# Editing a minibinder against glutaredoxin-related protein 5

The target is mitochondrial glutaredoxin-related protein 5 from an arthropod.

Target sequence: MAFSLAGRLGLATTTALLRSPAAATAAAAAASSPLRLLCTASIADKISKLVKEDKVVVFMKGVPENPRCGFSNAVVQVLRMHGVDYSAHNVLEDEALRQGIKDFSNWPTIPQVYIDGQFVGGCDILLQMHQNGELVDELAKVGIKSLLVDAASSAEGSTNEKQEKR

Starting binder: MSRSRYRRLFDIFLREFLRMRRRQRRLRRRLRRSFGGDFLSAEDFDDLFADIYWDFGESFEEAAAQ

The predicted pose of the binder on its target:
Amino acid sequence: MAFSLAGRLGLATTTALLRSPAAATAAAAAASSPLRLLCTASIADKISKLVKEDKVVVFMKGVPENPRCGFSNAVVQVLRMHGVDYSAHNVLEDEALRQGIKDFSNWPTIPQVYIDGQFVGGCDILLQMHQNGELVDELAKVGIKSLLVDAASSAEGSTNEKQEKR
Amino acid sequence: MSRSRYRRLFDIFLREFLRMRRRQRRLRRRLRRSFGGDFLSAEDFDDLFADIYWDFGESFEEAAAQ
């Protein structure tokens, strides 16, 4: 952060490094952004592993015990209602992760939800899936039984619904 | 709080939350048409409204904790 703007631009390509002219062709393009390429490749590999470490993985602002954004909080509330065990990653602690997960999913906002290693959507999509009953189905596909299924199947059978066969 | 009441409260909050989100997205589209596509990223625009949705979530949590 203390590095001056002018130093970065004037020295970014570093005339001394550009004096290795034989490597300056296409390889120089790959090497001329070593910091960003290394971070991008490293963070992309990290994210690929993170989304597969649990059946449900969430990238959010804050942590489930203390969400830092209303959209992240809404996801936490939905998953709590379903009784889902999930892994959460706080993008506010790691700017490379925050930008990397948007590039990884090609989705421009946080939070982001992954089920069985597949990007499902952000806040709005998850809430719509909950509202439409689709979230229960998606969780069942990976072996997660939503608490809402238990409540619906066990309690409903004994309520004021007449046992009329149809 | 009973599970039935909790679910009913959540459904009310969720319905209004999604209504607010649709209006917000429509507003963003109008602003981008007026000021150009570079004006607001989706995340930056969401951040402008994040406190409203935060307060909404806290109100639900308070009601559910009763």

All structures and outcomes here are computed predictions, not measurements.

## Step 1: D46I

How should D46I rank against the starting design in predicted binding?

Result: Far below it. D46, in the binder's second helix, rests against target F71. Isoleucine might seem a natural partner for that ring, but the variant cannot be placed reliably, leaving the cause unclear.

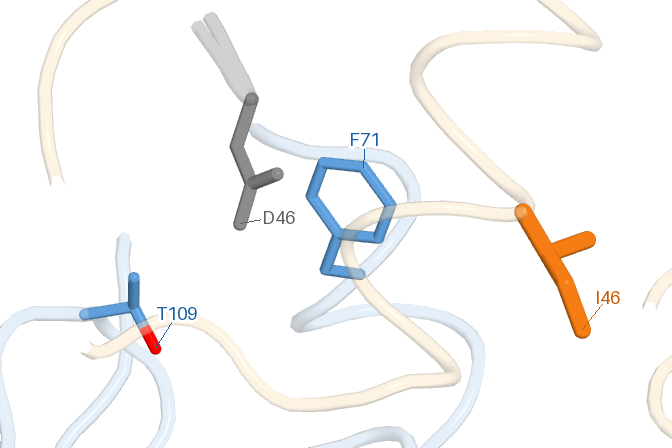
D46I overlaid on the earlier pose near target F71 and T109, with the old side chain gray, the new one orange and target residues blue. Throughout, dashed lines are the polar contacts of just the one model drawn; the text goes by what most predictions agree on, which may be fewer bonds.

## Step 2: D47N

Is D47N bad news for predicted binding?

Result: Yes, it ranks lower. Binder D47, also in helix 2, forms a salt bridge with target K61. Asparagine keeps the size but loses the charge, a likely cause, although the variant's pose is uncertain.

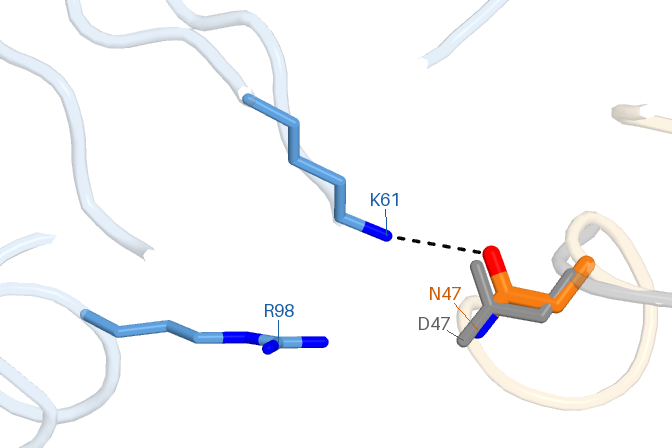
D47N with target K61 and R98.

## Step 3: L14A and S41D

Up, down or flat: predicted binding after L14A and S41D?

Result: Sharply up, making this the current lead. In helix 1, L14 lies against target L127 and H130, whereas alanine meets Q131. Binder D11 gains a hydrogen bond to H130, and binder F10 and L18 add contacts, so a smaller residue may let the helix settle closer. Loop position 41 has no lasting contact either way, but neither edit can take sole credit.

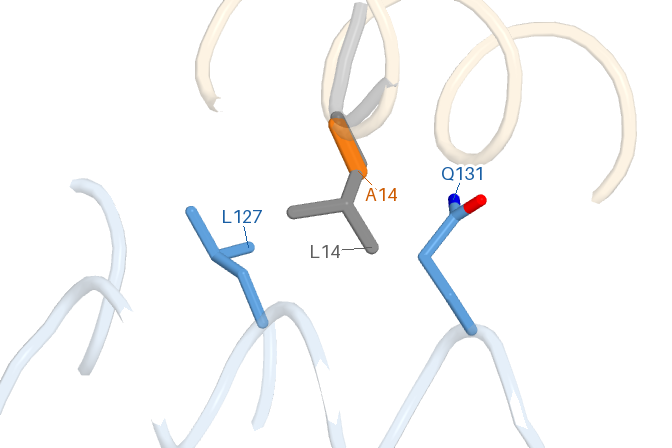
L14A with target L127 and Q131, the old binder overlaid on the new pose.

## Step 4: F60H

Is the binder predicted to bind better with F60H?

Result: No, worse. F60 in helix 2 only grazes target Q77, and the more polar histidine finds no stable partner. Contacts elsewhere come and go, including a lost hydrogen bond from binder E61 to target N73, without clearly explaining the drop.

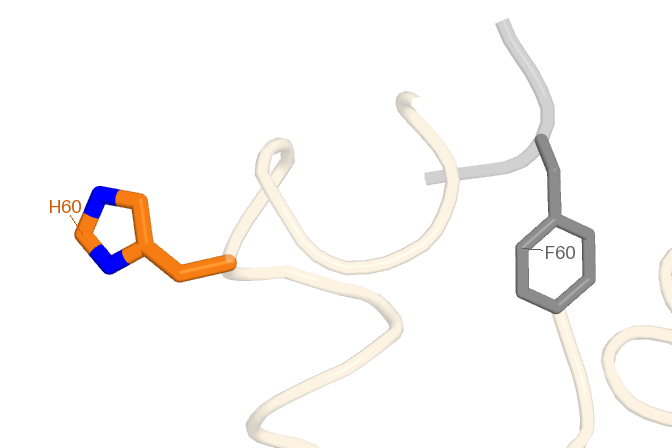
F60H, the old binder overlaid on the new pose, with no target residue near enough to draw.

## Step 5: F17Y

Do the predictions argue for avoiding F17Y?

Result: Yes, modelled binding drops steeply. F17 in helix 1 nestles among target F71, A74, C123 and L127. Tyrosine gains a hydrogen bond to D124 but loses A74. This largely nonpolar patch may accommodate a hydroxyl poorly, even one with a partner.

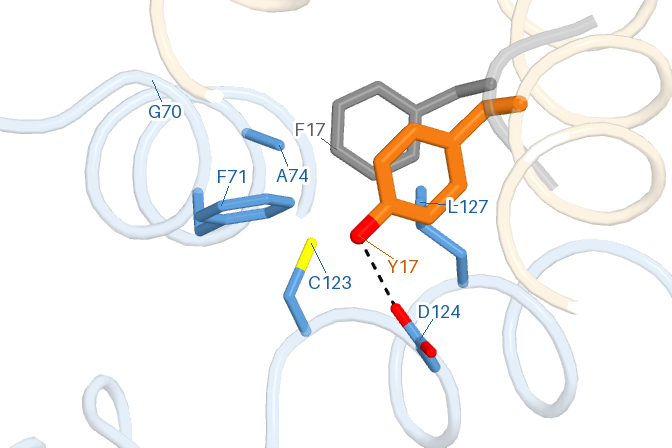
F17Y with target F71, A74, C123, D124 and L127.

## Step 6: L18I

Where should L18I rank against the current lead in predicted binding?

Result: Far below it. L18 in helix 1 spans target D124, L127 and Q128, while isoleucine reaches only L127. Both are hydrophobic, so branching nearer the backbone probably spoils the fit.

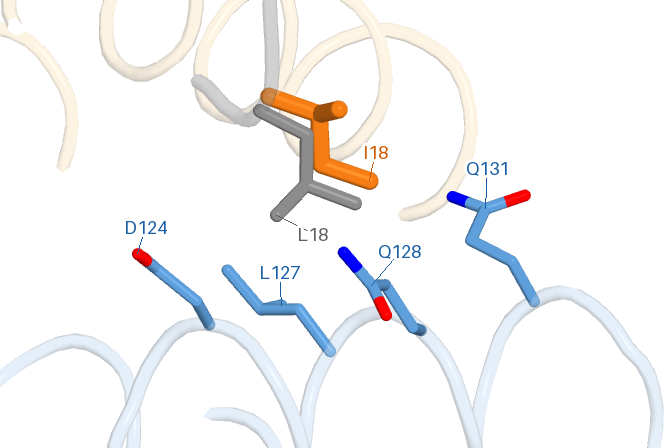
L18I with target D124, L127, Q128 and Q131.

## Step 7: F10L

Does F10L spell trouble for predicted binding?

Result: No, it improves and becomes the current lead. Leucine at this helix 1 position keeps target V78, M81 and H130 but gives up Q77 and L127. Binder F13 and A14 now reach L127, and F13 also meets A74, suggesting that less bulk lets the neighbors close in.

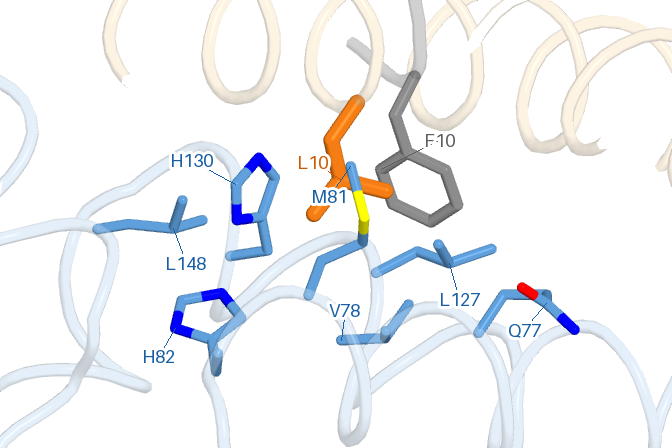
F10L with target Q77, V78, M81, L127 and H130.

## Step 8: A14H

Does predicted binding rise, fall or hold with A14H?

Result: It falls a long way. Binder A14 sits against target L127 and Q131, and the histidine variant has no dependable pose. Crowding is a plausible cause, consistent with the earlier gain when alanine replaced leucine.

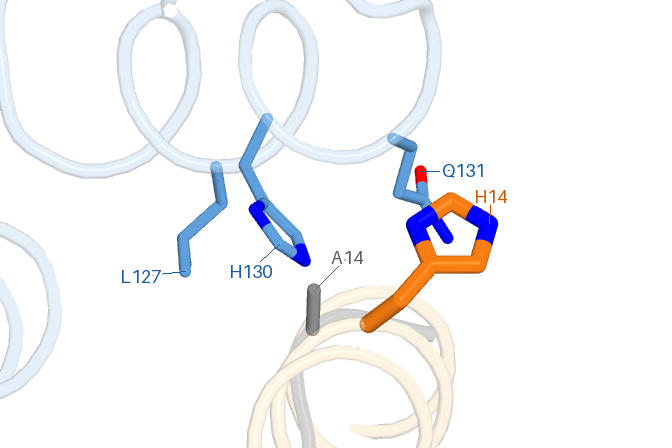
A14H overlaid on the earlier pose near target L127, H130 and Q131.

## Step 9: R7D

Does R7D give stronger predicted binding?

Result: No, about the same, so the current lead stands. Either residue at this helix 1 position merely brushes target H130 and L148, which may be why reversing the charge matters little.

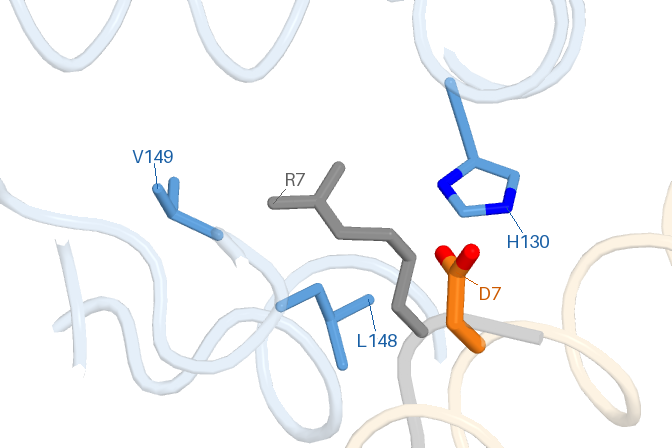
R7D with target H130, L148 and V149.

## Step 10: Y6R

Should Y6R be avoided, going by the predictions?

Result: No, it boosts modelled binding and is kept. Near the start of helix 1, arginine retains tyrosine's contact with target M81 and adds L148 as the pose shifts. The extra contact may outweigh an unfavorable approach to the positive target R80.

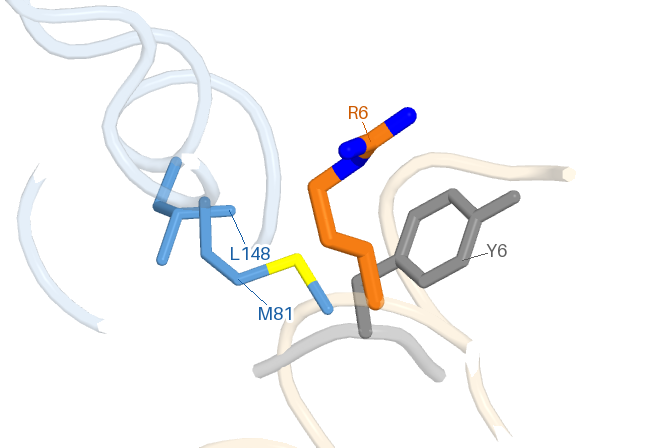
Y6R with target M81 and L148.

## Step 11: D46S

How should D46S compare with the current lead in predicted binding?

Result: Far below it. Serine scarcely reaches target F71, and the binder adopts a different pose. Since isoleucine also fares badly, aspartate's particular shape or charge seems to matter, though no salt bridge explains it.

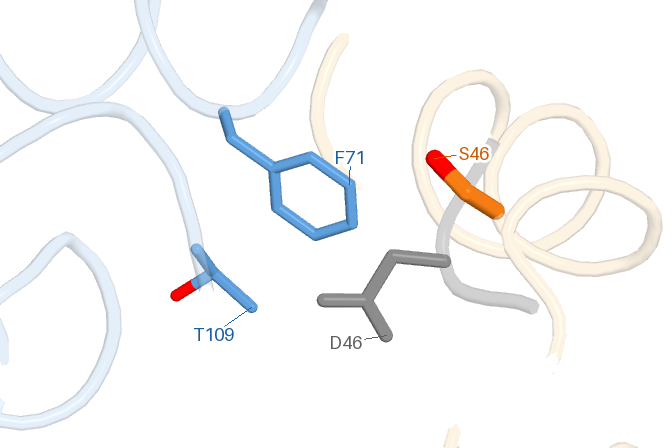
D46S with target F71 and T109.

## Step 12: E43N

Is E43N bad news for modelled binding?

Result: Yes, very. E43 in helix 2 forms salt bridges with target K61, R98 and K102. The shorter, neutral asparagine instead hydrogen-bonds to the backbone of target P108, the pose shifts, and binder A42 loses P108. That bond apparently cannot replace the charge pairing.

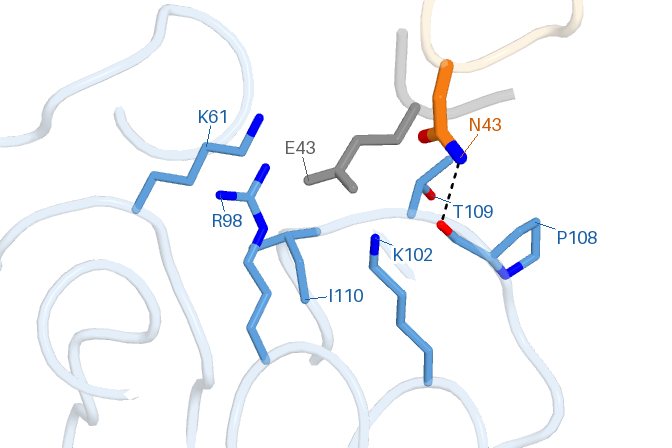
E43N with target K61, R98, K102 and P108.

## Step 13: D44S and A50S

Up, down or flat: predicted binding after D44S and A50S?

Result: Up, and both helix 2 edits are kept. Position 44 has no consistent target contact before or after. A50 only skims target G70 and F71, whereas serine hydrogen-bonds to the G70 backbone. The pose shifts, and binder A64 meets target M81. The new bond may help, but its effect is not isolated.

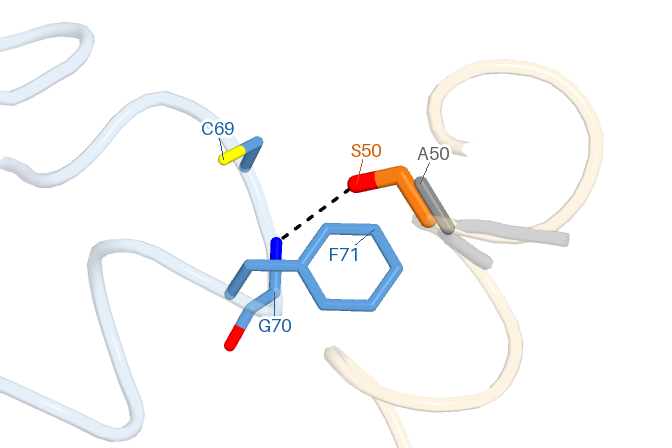
A50S with target C69, G70 and F71.

## Step 14: R7L, Y53F, W54F and A64V

Is the binder expected to bind better with R7L, Y53F, W54F and A64V?

Result: Yes, and all four join the current lead. By now, binder R7 hydrogen-bonds to the backbone of target L148 and forms a salt bridge with D150. Leucine trades these for nonpolar contact with L148, A151 and A152. The helix 2 positions keep their target partners: G70 and F71 for F53; P67, C69, G70 and N73 for F54; and M81 for V64. Better hydrophobic fit may explain the gain, but no single edit can be credited.

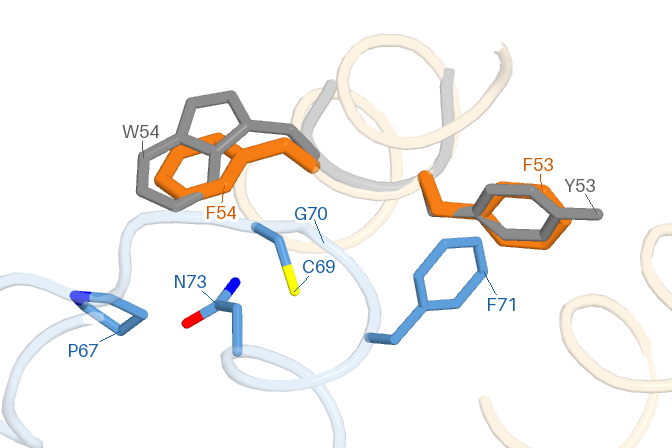
W54F and Y53F with target P67, C69, G70, F71 and N73.

## Step 15: S4G and E43K

Do the predictions advise against S4G with E43K?

Result: Yes, modelled binding drops heavily. Position 4 in helix 1 makes only glancing contact either way. Lysine at 43 loses the salt bridges and brings positive charge near target K102. Binder D47's salt bridge and S50's hydrogen bond also vanish. Given E43N, charge reversal is the likelier cause, though glycine could also loosen helix 1.

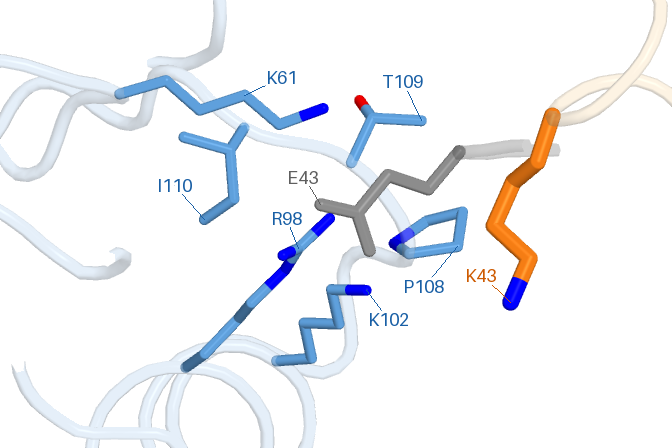
E43K with target K61, R98, K102 and P108.

## Step 16: R3I and G57A

How should R3I with G57A rank against the current lead in predicted binding?

Result: About level, so neither is kept. Isoleucine at the tip of helix 1 exchanges a salt bridge with target D150 for contact with L148. In helix 2, A57 and E58 engage target N73, while binder E61 loses its hydrogen bonds to N73 and Q77. Gains and losses may cancel.

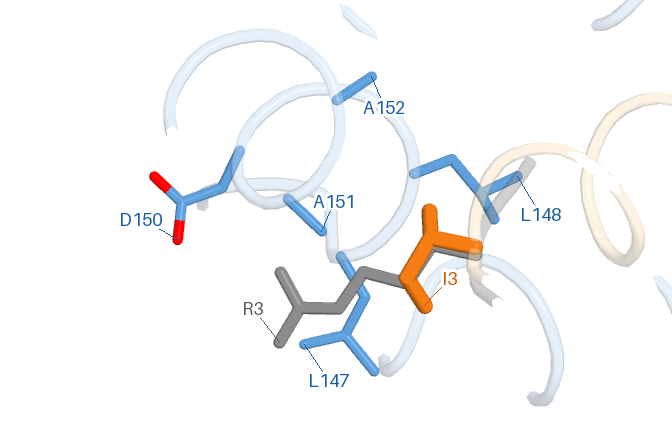
R3I with target L148, D150 and A151.

## The resulting design

The best design comes from step 14 and carries Y6R, R7L, F10L, L14A, S41D, D44S, A50S, Y53F, W54F and A64V. Its predicted binding is far better than the start's, with a confidently modelled interface.

Final binder: MSRSRRLRLLDIFAREFLRMRRRQRRLRRRLRRSFGGDFLDAESFDDLFSDIFFDFGESFEEAVAQ

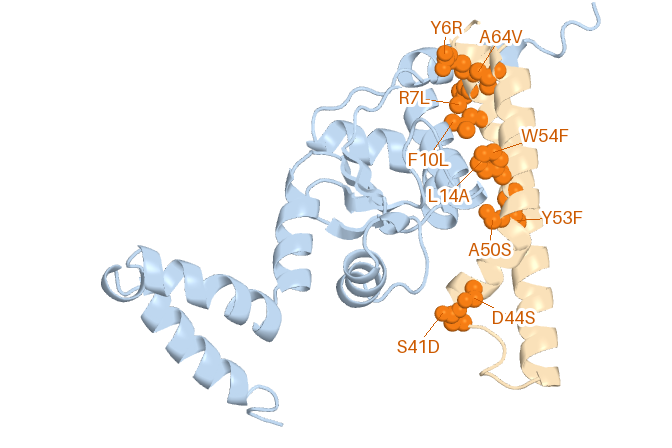
The final complex, with the target pale blue, the binder pale orange and side chains that differ from the start as orange spheres.

## What this target wants

On helix 1, the predictions favor carefully sized nonpolar residues: leucine at 10 against target V78 and M81, alanine at 14 and leucine at 18 beside L127, and phenylalanine at 17 between F71 and L127. Binder R21 and R25 pair with target D124 throughout the starting and final models, though neither is varied. Arginine at 6 is favored over tyrosine.

On helix 2, they favor acidic E43 and D47 facing the target's positive patch around K61, aspartate at 46 beside F71, and phenylalanine at 60. Serine at 50 and phenylalanines at 53 and 54 suit the surface around target G70, with support only from combined edits.

The predictions discourage histidine at 14 or 60, a hydroxyl on the ring at 17, isoleucine at 18, isoleucine or serine at 46, and losing the negative charge at 43 or 47.